Client: The target is a DUF7660 domain-containing protein from Pseudomonadota.

Target sequence: MNLEEKAEAISTREDLASFVDELKNDLIQNPGDWENPDLERFLDAISAWTFSMENLYKNLGRETPVQPSWKAFAEILLAAKVYE

Starting nanobody sequence: DVQLVESGGGLVQPGGSLRLSCAASGFTSRLGSMGWFRQAPGKEREFIGAIYWIIRETYYAISERGRFTISRDNSKNTLYLQMNSLRPEDTAVYYCAARRNTGDFSLDPSSMDYWGQGTLVTVSS

In silico complex, binder last:
């Protein structure tokens, strides 16, 4: 499964831990795919995405934000990889 | 850079179905969304629907709800538009478009970073 499919399947704390390890491996194996490959840029992207994500759900005509969950946290991390 | 090529257009009778494809190539790993637009003669380009990659959610223009379905290849290199119950009013050039993952998540045509050249769909008896 690709990273997006794995993030979607997360339901437990252990699923999140496994996902984060795979995200780390993706950085190691595919650094060119990362917009935000260093810690400072990655943390910036986490913050920026988290503030901006309500606009995404507004475009979808859906409520923002979702309840805190392991899956939601994984989606933020995955978005931060590429968010500009 | 990213290149988009549409295919699958053609002539179809009213009530028929057609499946369009959009093949993406180049540096596709940073795309945030891909979608379909159409332009009928003498009209502005209008939004049909799009998929946001990260959250895997599909959004459709209200006017196309129920007849059109957007899907993608698991590789994320190909986007599909399945069109059912076609009407003469659906006659248009259909365009694939894509956007990098950016802050406002707009799906306006002016916000798209990449466009295909289009594929013509004609719905006629």
């Amino acid at each position: 499964m690709n990273l997006e499919e794995k993030a979607e399947a997360i339901s437990t704390r252990e699923d999140l831990a496994s996902f984060v390890d795979e995200l780390k491996n993706d950085l190691i194996q595919n650094p060119g795919d990362w917009e935000n490959p260093d810690l400072e840029r990655f943390l910036d992207a986490i913050s920026a995405w988290t503030f901006s994500m309500e606009n995404l759900y507004k475009n979808l005509g859906r409520e923002t934000p979702v309840q805190p969950s392991w899956k939601a946290f994984a989606e933020i991390l995955l978005a931060a990889k590429v968010y500009e | 850079d990213v290149q988009l090529v549409e295919s699958g257009g053609g002539l179809v009778q009213p009530g028929g179905s057609l499946r369009l494809s959009c093949a993406a190539s180049g540096f596709t790993s940073r795309l945030g969304s891909m979608g379909w637009f159409r332009q009928a003669p003498g009209k502005e380009r209008e939004f049909i629907g799009a998929i946001y990659w990260i959250i895997r959610e599909t959004y459709y223009a209200i006017s196309e709800r129920g007849r059109f379905t957007i899907s993608r290849d698991n590789s994320k290199n190909t986007l599909y538009l399945q069109m059912n119950s076609l009407r003469p009013e659906d006659t248009a050039v259909y365009y694939c478009a894509a956007r990098r993952n950016t802050g406002d998540f707009s799906l306006d045509p002016s916000s798209m970073d990449y466009w295909g050249q289009g594929t013509l769909v004609t719905v006629s008896s």

Consultant: All structures and binding outcomes here are computed predictions, not assay results.

Client: With each chain numbered sequentially, would the nanobody substitution R56H help or hurt the interaction?

Consultant: Neither, really, in the predictions. In CDR2, R56 rests against target E8. Histidine keeps that contact, reaches target E4 and hydrogen-bonds to its backbone. The extra bond brings no evident benefit, so the parent, our best design so far, stays unchanged.

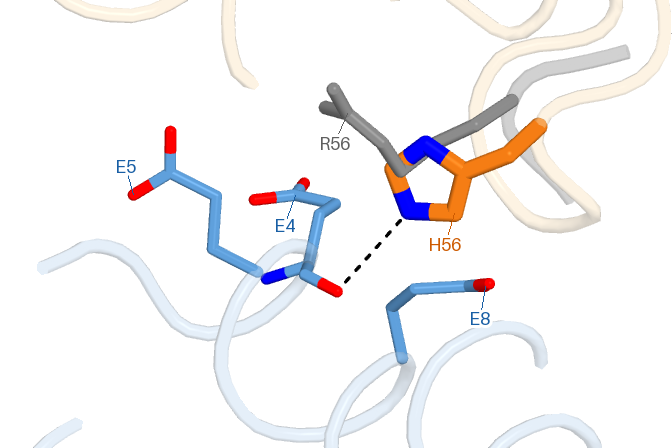
R56H beside target E4, E5 and E8, with the old side chain gray, the new one orange and target residues blue. Here and below, any dashes link polar atoms that lie close in one sampled model; the text goes by what most predictions agree on, which may be fewer bonds.

Client: Does Y52F/F105Y make it a weaker binder?

Consultant: Yes, it is predicted to be weaker. Y52 in CDR2 lies against target L56 and L60 and hydrogen-bonds to N59, while F105 in CDR3 sits among target W49, S52, N55, L56 and Y83. One ring loses a hydroxyl and the other gains one. The variant has no reliable pose, and either change could be responsible.

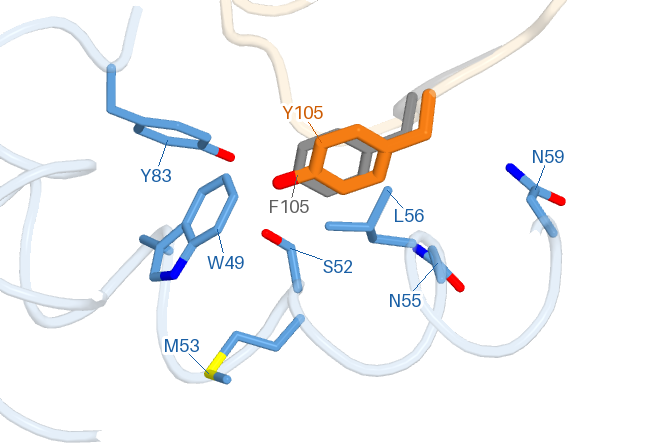
F105Y among target W49, S52, N55, L56 and Y83.

Client: After R100K/F105V, does binding go down?

Consultant: Yes, predicted binding goes down. R100 in CDR3 contacts target E84, and lysine preserves its charge, whereas valine removes the ring beside target W49 and Y83. An underfilled pocket is plausible, but the new contacts are uncertain and the two effects cannot be separated.

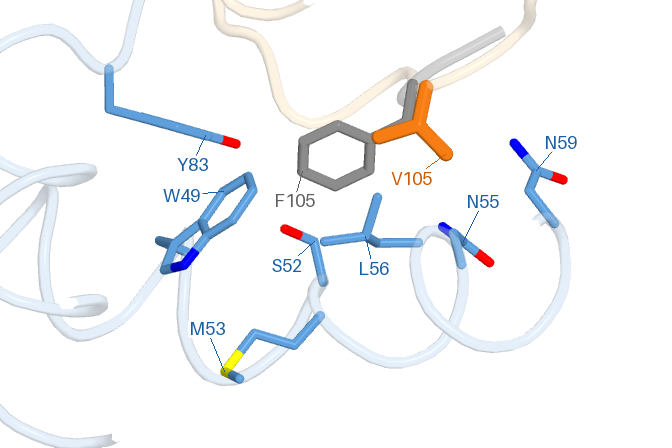
F105V with target W49, S52, L56 and Y83.

Client: Would R30Y/I55A help or hurt?

Consultant: Hurt, the predictions say. R30 in CDR1 forms a salt bridge with target E35 and hydrogen-bonds to the backbone of G32 and W34. I55 in CDR2 leans on target L56. The variant cannot be placed confidently, though losing the charge or the hydrophobic bulk could explain the drop.

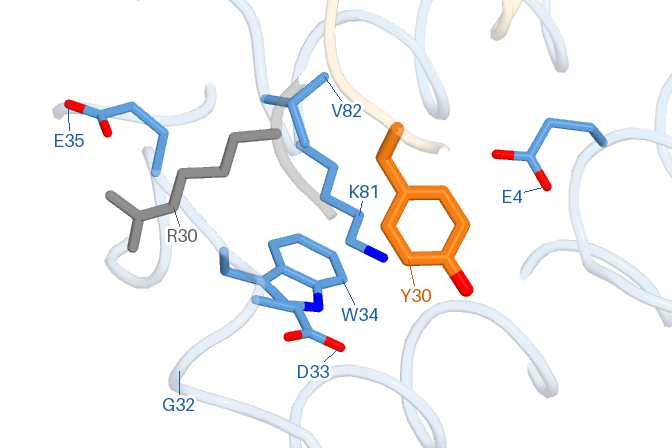
R30Y, laid onto the parent's pose, near target G32, D33, W34 and E35.

Client: Does R30L/N101H weaken binding?

Consultant: Yes, modelled binding is weaker. Leucine cannot form the salt bridge to target E35. N101 in CDR3 nestles against target V82 and Y83 and shares a backbone hydrogen bond with E84, where a ring might fit awkwardly. Without a dependable pose, both explanations remain guesses.

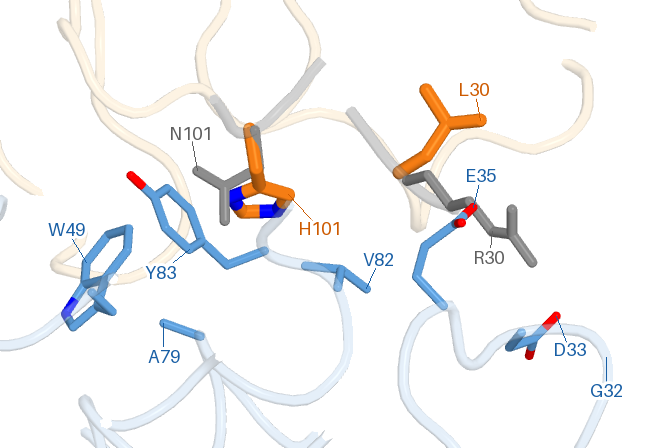
R30L/N101H with target D33, E35, V82 and Y83.

Client: Does binding fall with T58V/S106V?

Consultant: Yes, it is expected to fall, so the starting design remains the parent. T58 in CDR2 only grazes target L60, as S106 in CDR3 does target N59. Both lose a hydroxyl, but such marginal contacts do not explain the result, and the new pose is unresolved.

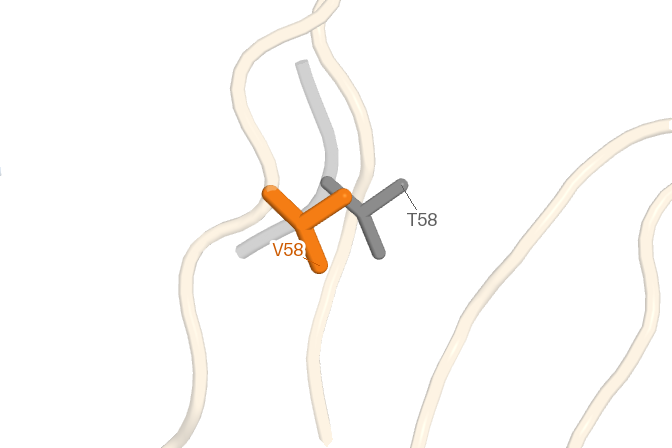
T58V, with no target residue close enough to be drawn.

Client: Would F105H help or hurt?

Consultant: Help, according to the predictions, and this becomes the parent. Histidine retains the packing against target W49, S52, L56 and Y83 and the backbone's bond to target N59. It gives up target N55 but adds a hydrogen bond to S52, suggesting that a compact polar ring suits this partly polar pocket. Elsewhere, binder I54 gains target W49 and E75, and binder N101 also reaches W49, while binder S29 and R30 lose hydrogen bonds.

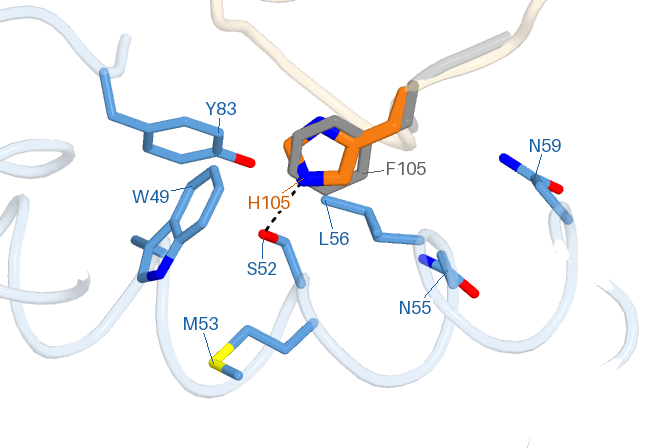
F105H among target W49, S52, L56, N59 and Y83.

Client: Does G103H/S106H make this parent a weaker binder?

Consultant: Yes, far weaker by prediction. In CDR3, the G103 backbone hydrogen-bonds to target Y83, and S106 just brushes target N59. Replacing glycine may crowd or reshape the loop, but no trustworthy pose emerges, and neither histidine can be blamed alone.

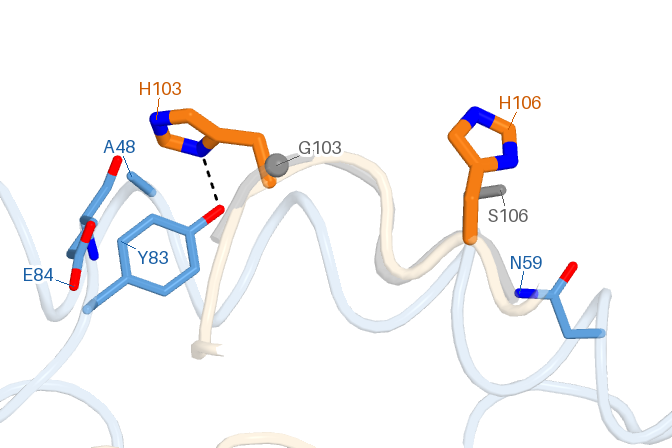
G103H/S106H near target A48, N59, Y83 and E84.

Client: After R30L/S106R, does binding drop?

Consultant: Yes, computed binding drops. Binder position 30 trades its salt bridge with target E35 for a nonpolar contact with V82, while R106, like the serine, hardly reaches target N59. The lost charge pair seems the likelier cause, though this round does not isolate it.

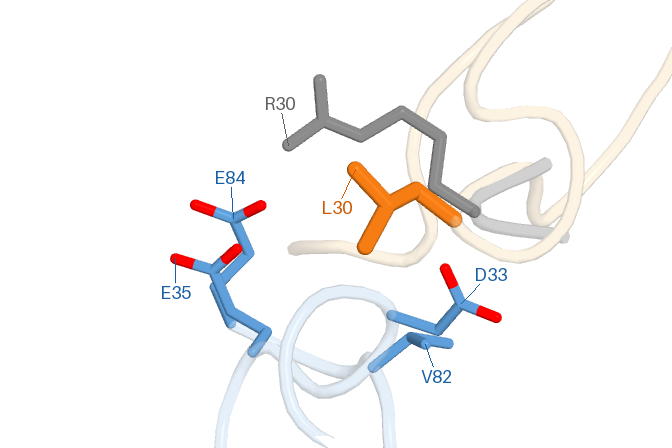
R30L beside target D33, E35, V82 and E84.

Client: Would Y59R/T102S help or hurt?

Consultant: It is predicted to help, and both substitutions carry forward. In CDR2, R59 keeps the tyrosine's contact with target L60 and adds a hydrogen bond to the backbone of target N59. In CDR3, S102 rests against target E84, where threonine bonds to the backbone. Binder R56 also gains a bond to the backbone of target E4. The new bonds may outweigh the lost one, but the credit belongs to the pair.

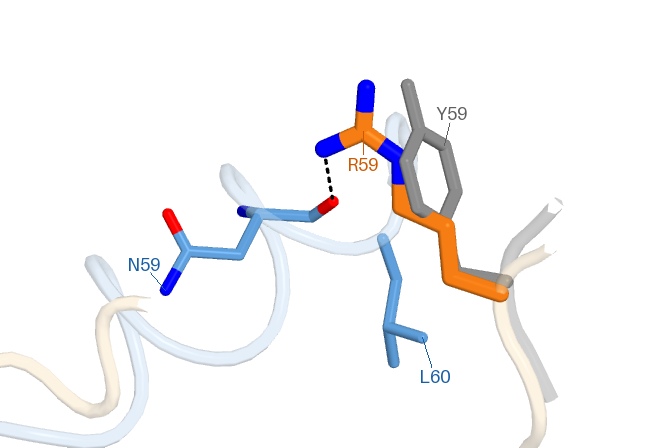
Y59R next to target N59 and L60.

Client: Does I54S/I55L weaken the interaction?

Consultant: Yes, the predicted loss is large. In CDR2, I54 presses against target E75, L78 and A79, and I55 against target L56 and Y57. Serine is small and polar for this mostly hydrophobic helical surface, and leucine branches differently. Poorer packing is a reasonable inference, although the variant's placement is uncertain.

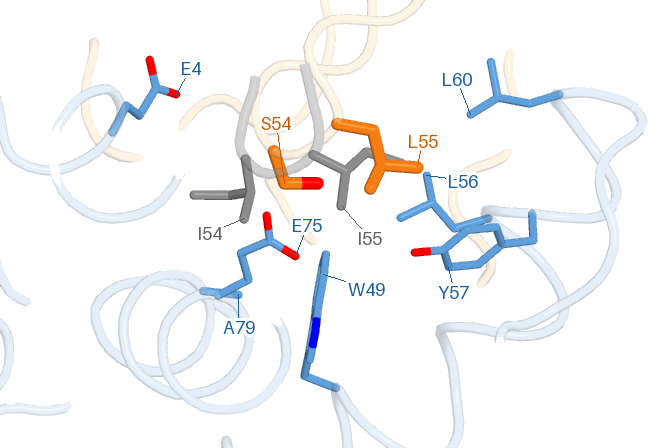
I54S/I55L with target W49, L56, Y57, E75 and A79.

Client: Does binding go down after S29A/W53L?

Consultant: No, predicted binding goes up instead, making this the parent. In CDR1, S29 only skims target D33, K81 and V82, whereas alanine settles against D33. In CDR2, W53 has no consistent contact, and leucine merely grazes target E4. Binder F27 now meets target G32, and binder R30 bonds to the backbone of G32 and D33. R30 loses a salt bridge to target E84, and binder R56 its bond to E4. CDR1 may be seated more snugly, through either substitution or both.

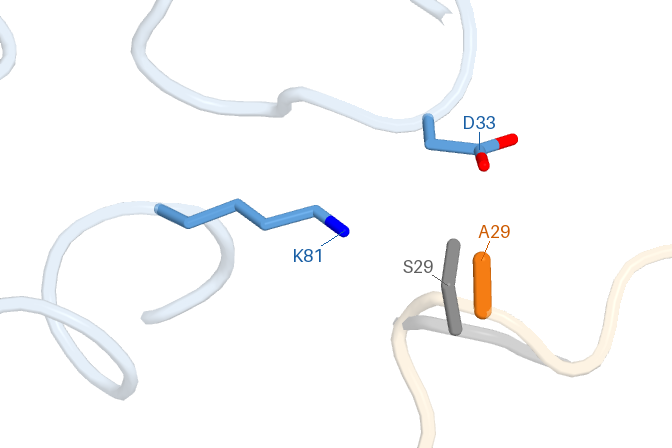
S29A beside target D33 and K81.

Client: Would I54K/H105E help or hurt?

Consultant: Hurt badly, in the predictions. Binder I54 lies against target W49, E75, L78 and A79, and binder H105 occupies the pocket at target S52. Both substitutions bring charge to largely nonpolar surroundings, where shedding water is probably costly. There is no reliable pose to confirm that.

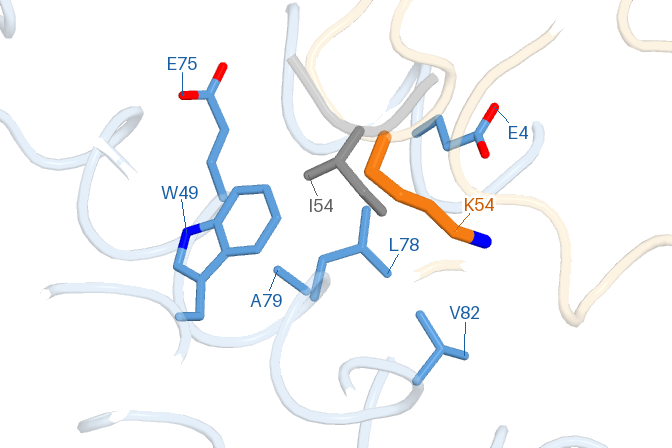
I54K, laid onto the parent's pose, near target W49, E75, L78 and A79.

Client: Does R59Y/H105F give a weaker binder?

Consultant: Yes, it is modelled as much weaker. Either side chain at binder position 59 contacts target L60, but F105 loses the hydrogen bond to target S52 and the contact with Y83, while picking up N55. Binder Y52, I54 and N101 also lose some packing. The contacts point toward position 105, without proving it.

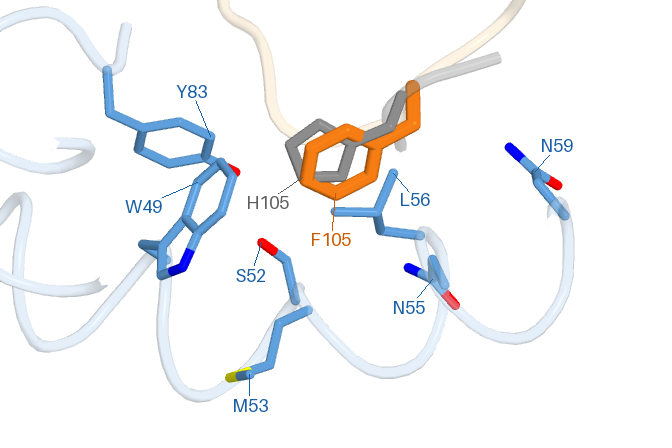
H105F among target W49, S52, N55, L56 and Y83.

Client: After R59Y/N101A, does binding decline?

Consultant: No, predicted binding stays about level, and the parent is kept. Binder Y59 still meets target L60. A101 loses target W49 but keeps V82, Y83 and the backbone bond with E84, which needs no particular side chain. Framework N74 gains a hydrogen bond to target E5, while binder Y52 and I54 shed some packing. R59Y thus looks tolerable, at least in this pairing.

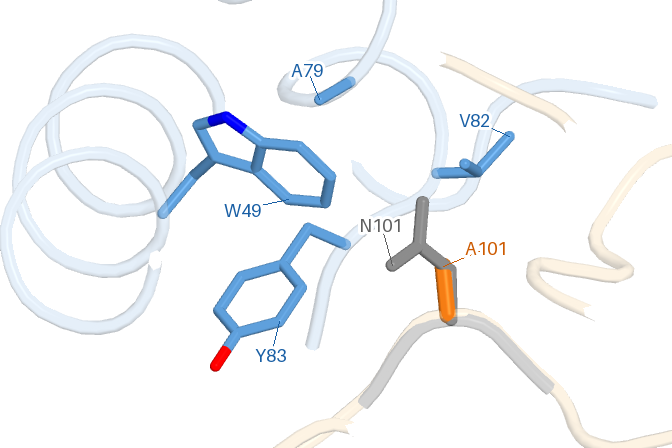
N101A near target W49, A79, V82 and Y83.

Client: Would R56G/H105Y help or hurt?

Consultant: Hurt, and by a wide computed margin. Glycine removes the side chain touching target E8 and may loosen CDR2. Tyrosine can hydrogen-bond, but may be too long for the pocket at target S52. The new contacts are unresolved, so the cause stays open.

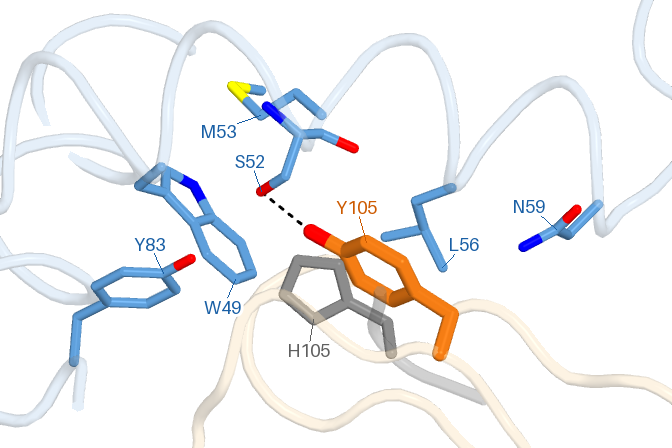
H105Y with target W49, S52, L56 and Y83.

Client: Does H105F alone make the binder weaker?

Consultant: Yes, far weaker in the predictions, so histidine stays. Phenylalanine again touches target N55 but forfeits the S52 hydrogen bond and the Y83 contact. Binder I54 loses target W49 and E75, and binder Y52 its packing against target N59. This round isolates position 105, and suggests that histidine also helps seat CDR2.

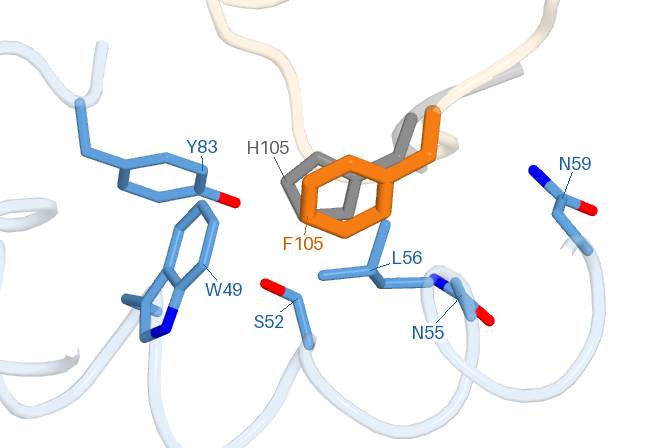
H105F beside target W49, S52, N55, L56, N59 and Y83.

Client: Which design is best overall?

Consultant: The one carrying S29A/W53L/Y59R/T102S/F105H. It is predicted to bind far better than the start, with moderate confidence in its modelled interface.

Its sequence: DVQLVESGGGLVQPGGSLRLSCAASGFTARLGSMGWFRQAPGKEREFIGAIYLIIRETRYAISERGRFTISRDNSKNTLYLQMNSLRPEDTAVYYCAARRNSGDHSLDPSSMDYWGQGTLVTVSS

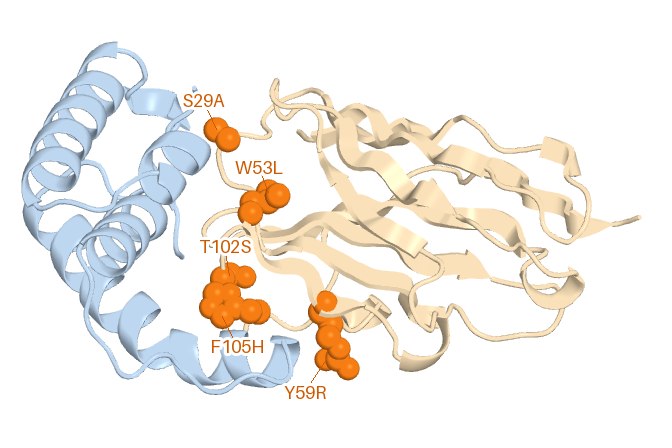
The whole final complex, with the target pale blue, the binder pale orange and side chains that differ from the start as orange spheres.

Client: What does this target want from a binder?

Consultant: Most clearly, the predictions favor histidine at binder position 105, a compact ring that fits among target W49, L56 and Y83 while hydrogen-bonding to S52. Beside it, they favor keeping the hydrophobic packing of binder Y52, I54 and I55 against the target's helices, and the backbone hydrogen bonds from CDR3 positions 101 and 103 to target E84 and Y83. In CDR1, they favor a positive R30 facing target E35.

S29A/W53L and Y59R/T102S are supported only as pairs. There is some latitude for histidine at binder position 56, or for alanine at 101 together with tyrosine at 59.

The predictions argue directly against phenylalanine at binder position 105. More tentatively, since the evidence comes from paired substitutions, they discourage tyrosine, valine or glutamate there, serine or lysine at 54, a bulky residue at 103, and giving up arginine at 30.